Client: The target is a DUF4296 domain-containing protein from Flavobacteriia.

Target sequence: MKKVIYLCVVFAIFGCSKNPVQQPKVLLDEETMENILFDVAILQSAKANSPEVLQSNNIDTKDFIYKKYKIDSATYHQNNRYYAGDVRKHKHMHKRVLARLEELTKSQTNTITK

Starting nanobody: EVQLVESGGGVVQPGGSLRLSCAASGFELGFSNMYWYRQAAGIERELIASINFVGFKNYADSVKGRFTISRDNSENTMYLQMNSLRAEDTGLYYCVKNNKPTPRIREEDLVWGQGTLVTVSS

Predicted structure:
Amino acid sequence: MKKVIYLCVVFAIFGCSKNPVQQPKVLLDEETMENILFDVAILQSAKANSPEVLQSNNIDTKDFIYKKYKIDSATYHQNNRYYAGDVRKHKHMHKRVLARLEELTKSQTNTITK
Amino acid sequence: EVQLVESGGGVVQPGGSLRLSCAASGFELGFSNMYWYRQAAGIERELIASINFVGFKNYADSVKGRFTISRDNSENTMYLQMNSLRAEDTGLYYCVKNNKPTPRIREEDLVWGQGTLVTVSS
């Protein structure tokens, strides 16, 4: 009993310190946040390299994100801070975003497939 | 419910033009990766044009310079302008949506319209 209680206390201590950042009032799930990060990366690249495409499609980069995901600036920034405070999860999300960006680059340079 | 309804197919002579439309409902077309596919008899479906959510366009070599993909996000409608049509362009033309936010195309992620028939003959 004492050994089992000691082990439970150790696990509880580790669990309590996962993310020091205050949880957002509207918490976006991990998949949604990843999709936002991917879209932001695409829009930032387009703004830097092909601003005429954004202009011809009437895309304001901030407004696009807020309209697509039905969020306001406060929700976006609160979630961005929250996920950045979970270092392991944030690292994995950015790796997945990078992988999706690399696939996009391959797709644009290769012949269109089925 | 996601729906894609193609229109504008028909019979046209070689060298002629057609404009296909795809009316989308149940989602925002301007937030999606969209495609035109075609299928001639006895041949696998061919991806011929794409437009991503930003507006970047890509074309198969077989149609490049003759076909133009476009969209009107306010009307939730995608278009394919087909010029200098050839007999080999005959086939069933599909409007297609990727259900995933990734540019990777997987068959199981695609939502298909019913298709519109294009016939190019004298």
């Amino acid at each position: 009993m004492k050994k089992v209680i000691y082990l439970c206390v150790v696990f509880a201590i580790f669990g309590c310190s996962k993310n020091p950042v205050q949880q957002p009032k509207v918490l976006l799930d991990e998949e949604t946040m990843e999709n936002i990060l991917f879209d932001v990366a695409i829009l930032q690249s387009a703004k830097a390299n092909s601003p005429e495409v954004l202009q011809s499609n009437n895309i304001d980069t901030k407004d696009f994100i807020y309209k697509k995901y039905k969020i306001d600036s406060a929700t976006y920034h609160q979630n961005n801070r929250y996920y950045a405070g979970d270092v392991r999860k944030h690292k994995h999300m950015h790796k997945r975003v990078l992988a999706r960006l690399e696939e996009l680059t391959k797709s644009q340079t290769n012949t269109i497939t089925k | 419910e996601v729906q894609l309804v193609e229109s504008g197919g028909g019979v046209v002579q070689p060298g002629g033009s057609l404009r296909l439309s795809c009316a989308a409902s149940g989602f925002e077309l301007g937030f999606s990766n969209m495609y035109w596919y075609r299928q001639a008899a006895g041949i696998e479906r061919e991806l011929i044009a794409s437009i991503n959510f930003v507006g970047f366009k890509n074309y198969a070599d077989s149609v490049k310079g003759r076909f133009t993909i476009s969209r009107d996000n306010s009307e939730n409608t995608m278009y394919l302008q087909m010029n200098s049509l050839r007999a080999e362009d005959t086939g069933l033309y599909y409007c297609v949506k990727n259900n995933k936010p990734t540019p990777r195309i997987r068959e199981e992620d695609l939502v298909w319209g019913q298709g519109t028939l294009v016939t190019v003959s004298s």

Consultant: Every structure and binding outcome here is computed rather than measured.

Client: Would tyrosine in place of the binder's Phe53, with phenylalanine in place of Gly55, disrupt binding?

Consultant: Yes, predicted binding is weaker. Phe53 rests against target Asp39, Ile42, Leu43 and Phe64, while Gly55 grazes target Val53 and Asn57. Both swaps add bulk, but this candidate has no reliable pose to show what goes amiss. The starting design stays.

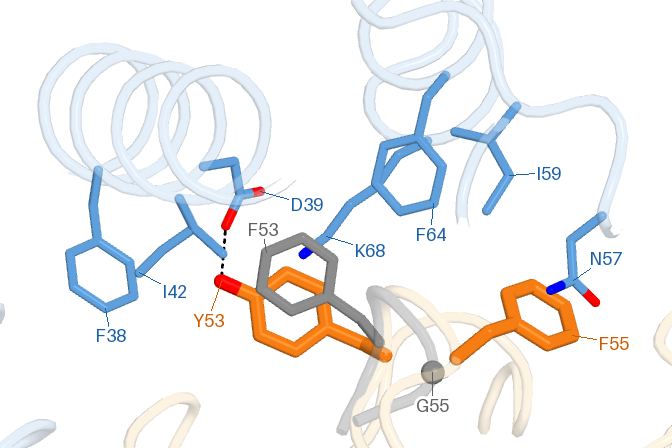
Tyrosine in place of Phe53 and phenylalanine in place of Gly55 near target Asp39, Ile42 and Asn57, with old side chains gray, new ones orange and target residues blue. Only one of the repeated predictions is pictured each time, with dashes for its possible hydrogen bonds; some don't hold up in repeat predictions, and the text doesn't count them.

Client: What's the verdict on serine in place of Phe31, histidine in place of Phe56 and tryptophan in place of Asn58?

Consultant: Unfavourable, with far weaker predicted binding. Phe31 lies against target Phe64, Lys67 and Lys68, and Phe56 against target Ala46, Ser50 and Val53; Asn58 only brushes target Gln108. The candidate cannot be placed with confidence, perhaps because two hydrophobic rings give way to more polar groups.

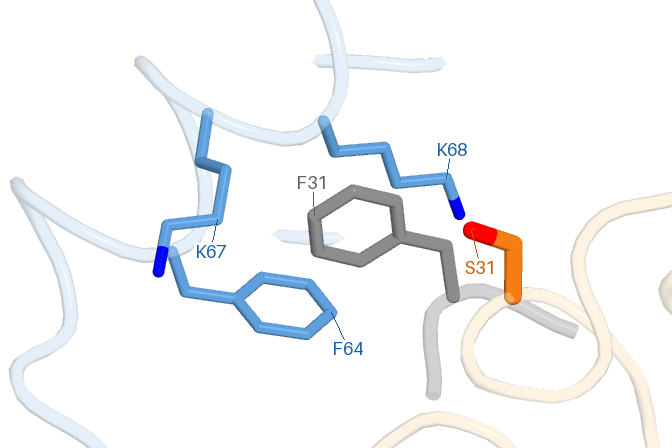
Serine in place of Phe31, beside target Phe64, Lys67 and Lys68.

Client: Can tryptophan in place of Pro101 and glutamine in place of Pro103 be regarded as beneficial?

Consultant: No, they are predicted to be inconsequential, and are not kept. Position 101 retains target Asn35 and adds Lys68, while position 103 still meets target Leu104. An extra contact need not make a better design.

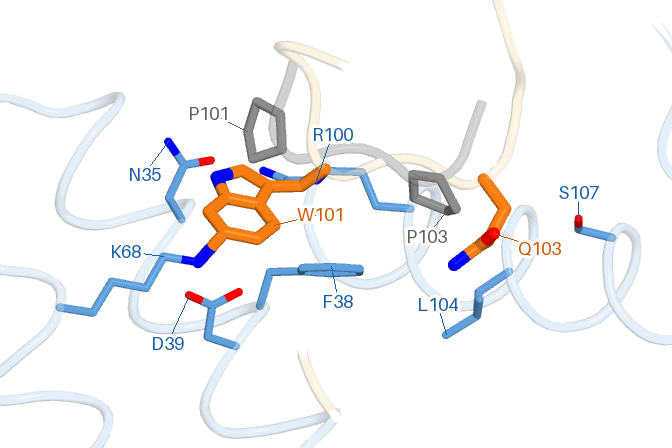
Tryptophan in place of Pro101 and glutamine in place of Pro103, near target Asn35, Lys68 and Leu104.

Client: Do glutamate in place of Phe31, isoleucine in place of Phe53 and glutamine in place of Phe56 improve on the best design so far?

Consultant: No, the prediction is a large step backward. Three aromatic rings leave the interface, including both that lean on target Phe64, and no dependable pose remains. Lost hydrophobic packing is a likely cause.

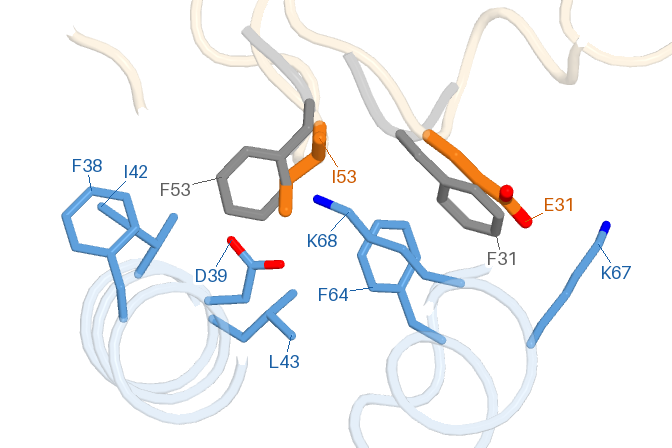
Isoleucine in place of Phe53 and glutamate in place of Phe31, near target Ile42, Phe64 and Lys68.

Client: Would asparagine in place of Phe53 and valine in place of Thr102 disrupt binding?

Consultant: Yes, modelled binding is severely disrupted, and the pose is uncertain. Small, polar asparagine probably covers target Ile42, Leu43 and Phe64 poorly. Thr102 only skims target Arg100 and Glu103, though its swap may also contribute.

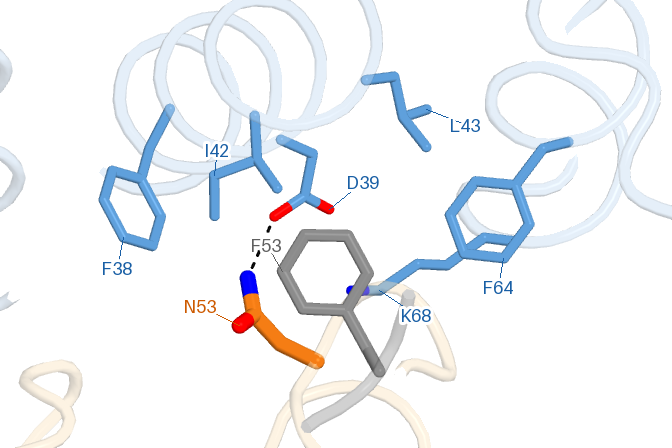
Asparagine in place of Phe53, near target Asp39, Ile42, Leu43 and Phe64.

Client: What's the verdict on leucine in place of Phe53, isoleucine in place of Thr102 and glutamine in place of Arg104?

Consultant: Unfavourable: binding is expected to be much weaker, with no trustworthy pose. Leucine is hydrophobic but lacks Phe53's flat ring, and neutral glutamine cannot reproduce Arg104's salt bridge to target Glu103. Either loss could matter.

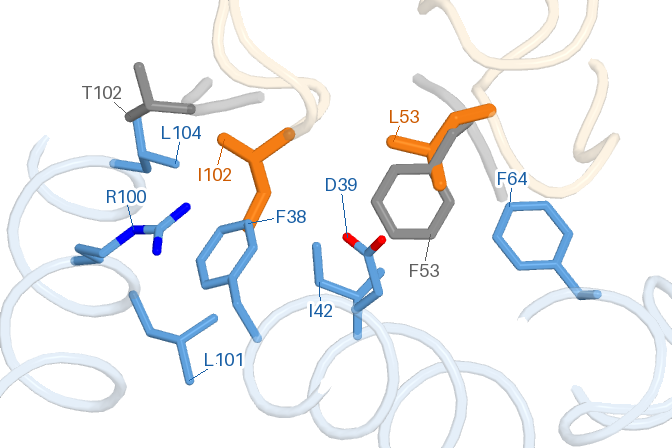
Leucine in place of Phe53 and isoleucine in place of Thr102, near target Phe38, Ile42 and Arg100.

Client: Can arginine in place of Phe56 and aspartate in place of Glu107 be considered beneficial?

Consultant: No, they are predicted to be strongly detrimental. The candidate finds no convincing pose. Glu107 has no lasting target contact, so losing Phe56's packing against target Ala46, Ser50 and Val53 seems the likelier cause in this design.

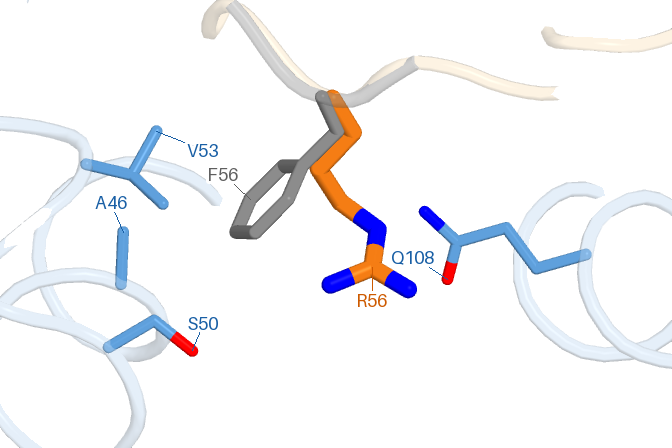
Arginine in place of Phe56, laid onto the earlier pose near target Ala46, Ser50 and Val53.

Client: Is the candidate with threonine in place of Phe31 and histidine in place of Val54 an improvement?

Consultant: No, it is a major predicted setback, with its placement unresolved. Phe31 and Val54 make backbone hydrogen bonds to target Lys68 and Asn57, respectively. Removing one ring and introducing a more polar one elsewhere may unsettle both loops.

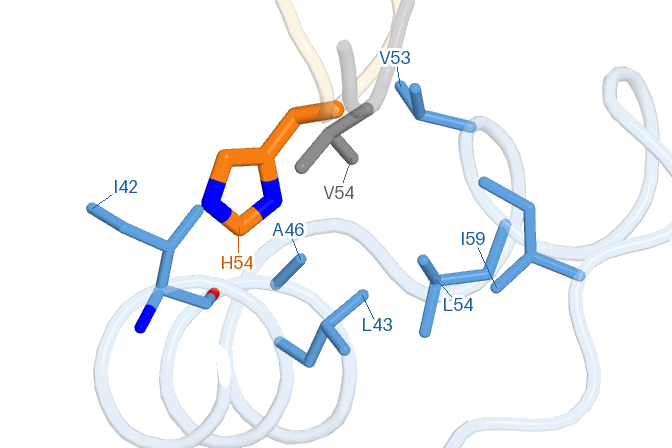
Histidine in place of Val54, laid onto the earlier pose near target Ile42, Ala46 and Leu54.

Client: Would arginine in place of Gly30, tyrosine in place of Phe53 and phenylalanine in place of Gly55 disrupt binding?

Consultant: No, they greatly enhance predicted binding, making this the best design so far. Tyr53 keeps the packing against target Ile42, Leu43 and Phe64 and adds a hydrogen bond to Asp39, a natural partner for a hydroxyl. Phe55 covers target Val53 and Asn57, which glycine hardly reaches. Val54 takes over target Ala46 from Phe56, while the backbone bonds of Phe31 and Val54 disappear.

Only Arg30 separates this from the first candidate, so it matters in this combination. Its contacts don't explain why: it sits near target Lys67, another positive charge.

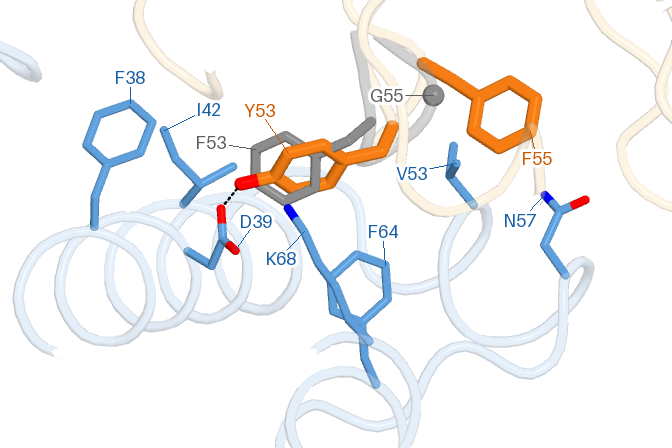
Tyrosine in place of Phe53 and phenylalanine in place of Gly55, near target Asp39, Val53 and Asn57.

Client: On this new background, what's the verdict on arginine in place of Phe56 and aspartate in place of Glu107?

Consultant: Favourable: predicted binding improves, and both swaps carry forward. Phe56 now only brushes target Gln108, whereas the longer arginine lies against it. Position 107 has no stable contact either way. The pair that hurts the starting design may help here because Phe56 has little packing left to lose.

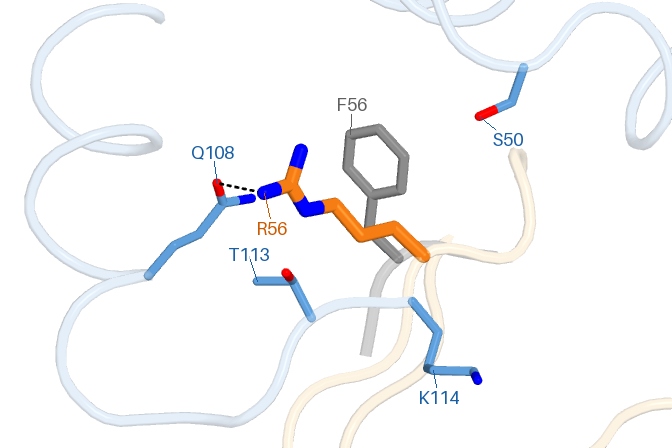
Arginine in place of Phe56, near target Ser50 and Gln108.

Client: Can leucine in place of Phe31 and valine in place of Pro103 be regarded as beneficial?

Consultant: No, they are computed to be highly detrimental. Leu31 keeps target Phe64 and Lys67 but loses Lys68. Pro103 touches target Phe38, Arg100 and Leu104, while valine retains only Leu104. Both replacements are hydrophobic, which suggests that shape matters too.

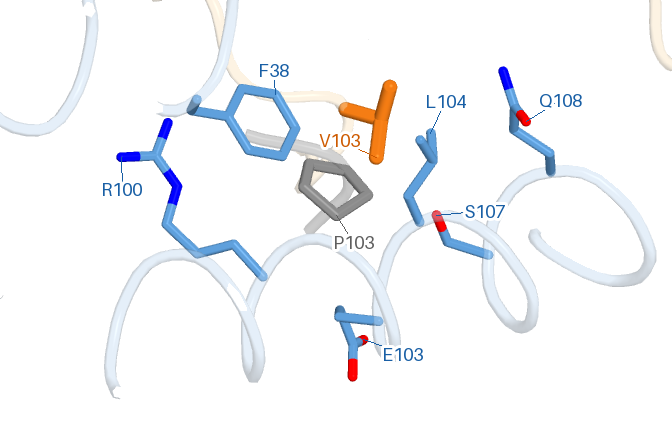
Valine in place of Pro103, near target Phe38, Arg100 and Leu104.

Client: Do arginine in place of Tyr53, proline in place of Lys57 and valine in place of Arg104 improve on the best design so far?

Consultant: No, predicted binding falls sharply, and no credible pose emerges. Arg53 brings a charge toward target Ile42, Leu43 and Phe64, and Val104 forfeits the salt bridge to target Glu103. Lys57 has no regular target partner, but proline could strain the backbone there.

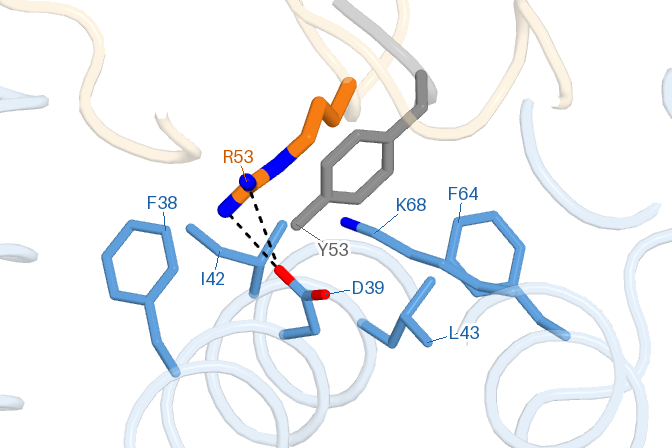
Arginine in place of Tyr53, near target Asp39, Ile42, Leu43 and Phe64.

Client: Would glycine in place of Phe55 and serine in place of Thr102 disrupt binding?

Consultant: Yes, modelled binding is badly disrupted. Phe55 covers target Val53, Asn57 and Ile59, whereas glycine just grazes the first two. The pose shifts, and despite new contacts elsewhere, Tyr53 loses target Leu43 and Val54 loses target Ile42 and Ala46. Position 102 keeps its faint contacts, so the missing ring is the likelier cause.

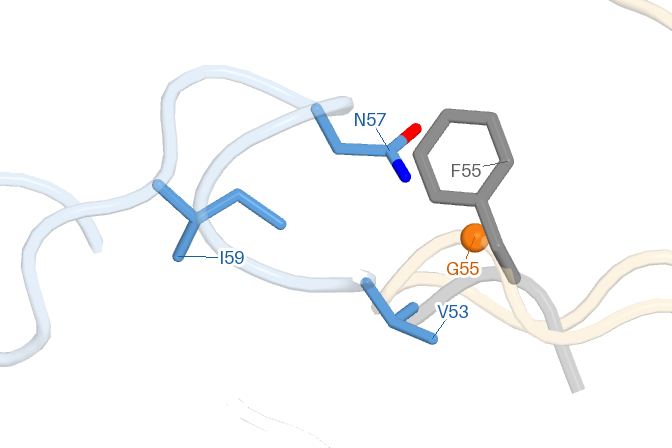
Glycine in place of Phe55, beside target Val53, Asn57 and Ile59.

Client: What's the verdict on leucine in place of Phe31, threonine in place of Val54 and threonine in place of Phe55?

Consultant: Unfavourable, with far weaker expected binding and no settled pose. Val54 nestles among target Ile42, Ala46 and Leu54, whose side chains offer threonine's hydroxyl no partner. Losing two aromatic rings probably adds to the cost.

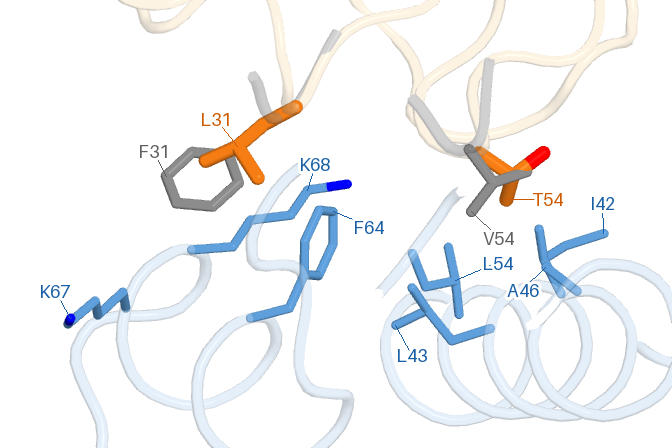
Threonine in place of Val54 and leucine in place of Phe31, laid onto the earlier pose near target Ile42, Leu54 and Phe64.

Client: Can valine in place of Phe31 and proline in place of Val54 be called beneficial?

Consultant: No, they are predicted to be very harmful, leaving the pose in doubt. Valine may be too short to span target Phe64, Lys67 and Lys68, and proline may distort the loop carrying the binder's Tyr53 and Phe55.

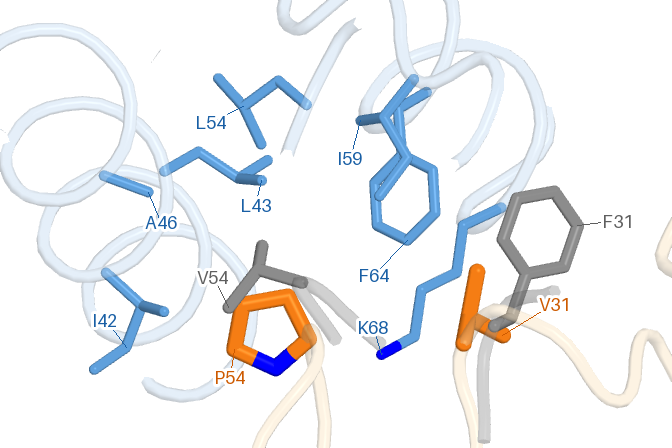
Valine in place of Phe31 and proline in place of Val54, near target Ile42, Ala46 and Phe64.

Client: Is the candidate with isoleucine in place of Asn99 and tyrosine in place of Ile105 an improvement?

Consultant: Yes, a predicted improvement, and it becomes the best design so far. Neither position steadily touches the target before or after, so the effect is probably indirect, through the shape of their loop, CDR3.

The pose shifts: Phe31 regains its backbone bond to target Lys68, Val54 reaches target Leu43, and Thr102 takes over target Asn35 from Pro101. Pro103 gives up target Phe38 and Leu104. Neither swap can be credited alone.

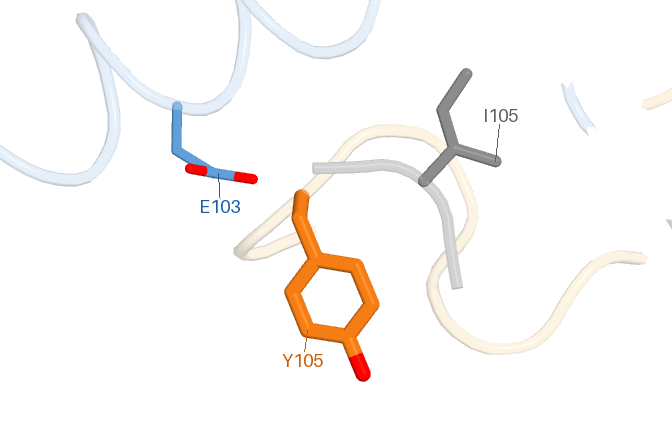
Tyrosine in place of Ile105 near target Glu103, with the old binder laid onto the new pose.

Client: Would phenylalanine in place of both Arg30 and Asp107 disrupt binding?

Consultant: Yes, predicted binding drops steeply. Arg30 lightly touches target Phe64 and Lys67, but in this candidate's different pose Phe30 occupies target Val53, Asn57 and Ile59, the patch Phe55 otherwise covers. Phe107 merely skims target Glu103. The added rings may encourage a competing, poorer arrangement.

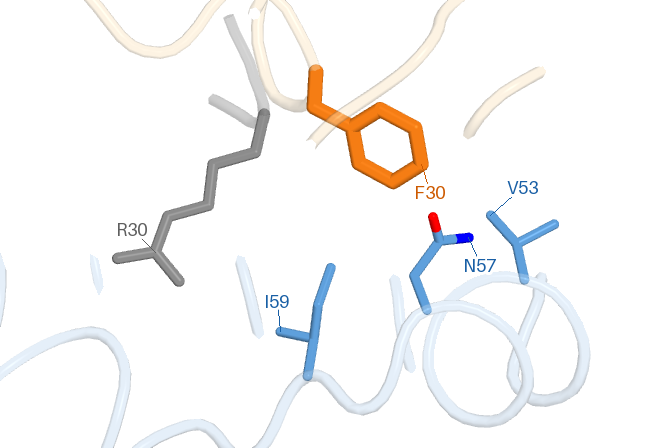
Phenylalanine in place of Arg30 near target Val53, Asn57 and Ile59, with the old binder laid onto the new pose.

Client: What's the verdict on threonine in place of Phe31, isoleucine in place of Lys100 and glutamate in place of Thr102?

Consultant: Unfavourable, with much weaker computed binding. The pose shifts, Thr31 loses target Lys67, and Ile100 cannot keep lysine's salt bridge to target Glu31. Thr102's hydrogen bonds to target Asp39, Lys68 and Tyr69 give way to glancing contacts with target Phe38 and Leu104. Glutamate plausibly suits that spot poorly, being longer and sharing Asp39's negative charge.

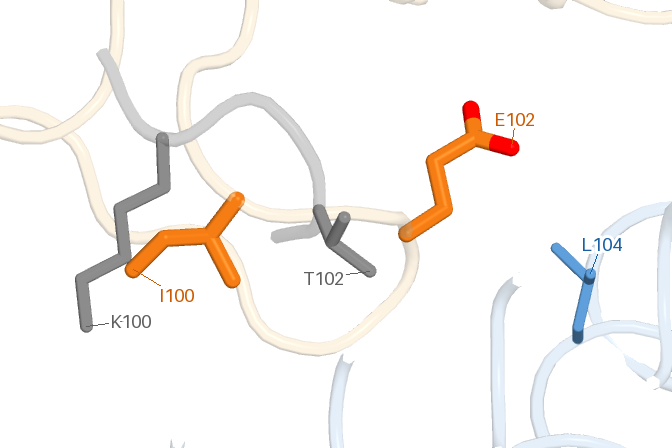
Glutamate in place of Thr102 and isoleucine in place of Lys100, with target Leu104 and the old binder laid onto the new pose.

Client: Which design is best overall?

Consultant: The one carrying Arg30, Tyr53, Phe55, Arg56, Ile99, Tyr105 and Asp107. It has a confidently modelled interface and is predicted to bind far better than the start.

Final sequence: EVQLVESGGGVVQPGGSLRLSCAASGFELRFSNMYWYRQAAGIERELIASINYVFRKNYADSVKGRFTISRDNSENTMYLQMNSLRAEDTGLYYCVKNIKPTPRYRDEDLVWGQGTLVTVSS

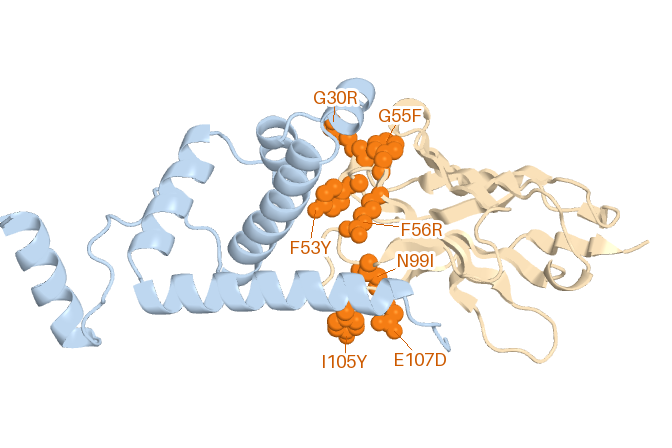
The final complex, with the target pale blue, the binder pale orange and side chains that differ from the start as orange spheres.

Client: What does this target want from a binder?

Consultant: The predictions favour hydrophobic packing centred on its helices. That means Phe31 against target Phe64, Lys67 and Lys68; Tyr53 on target Ile42, Leu43 and Phe64, hydrogen-bonding to Asp39; compact Val54 by target Ala46 and Leu54; and Phe55 over target Val53, Asn57 and Ile59. Alongside, they favour positive Lys100 opposite target Glu31 and small, polar Thr102 bonding to target Asp39, Lys68 and Tyr69.

Context matters too: Tyr53 and Phe55 help once Arg30 accompanies them, and Arg56 with Asp107 helps only afterwards.

The predictions discourage removing the rings at binder positions 31, 53 and 55, putting polar residues or proline at 54, and adding phenylalanines at 30 and 107. Every candidate combines swaps, so these preferences for single positions remain inferences.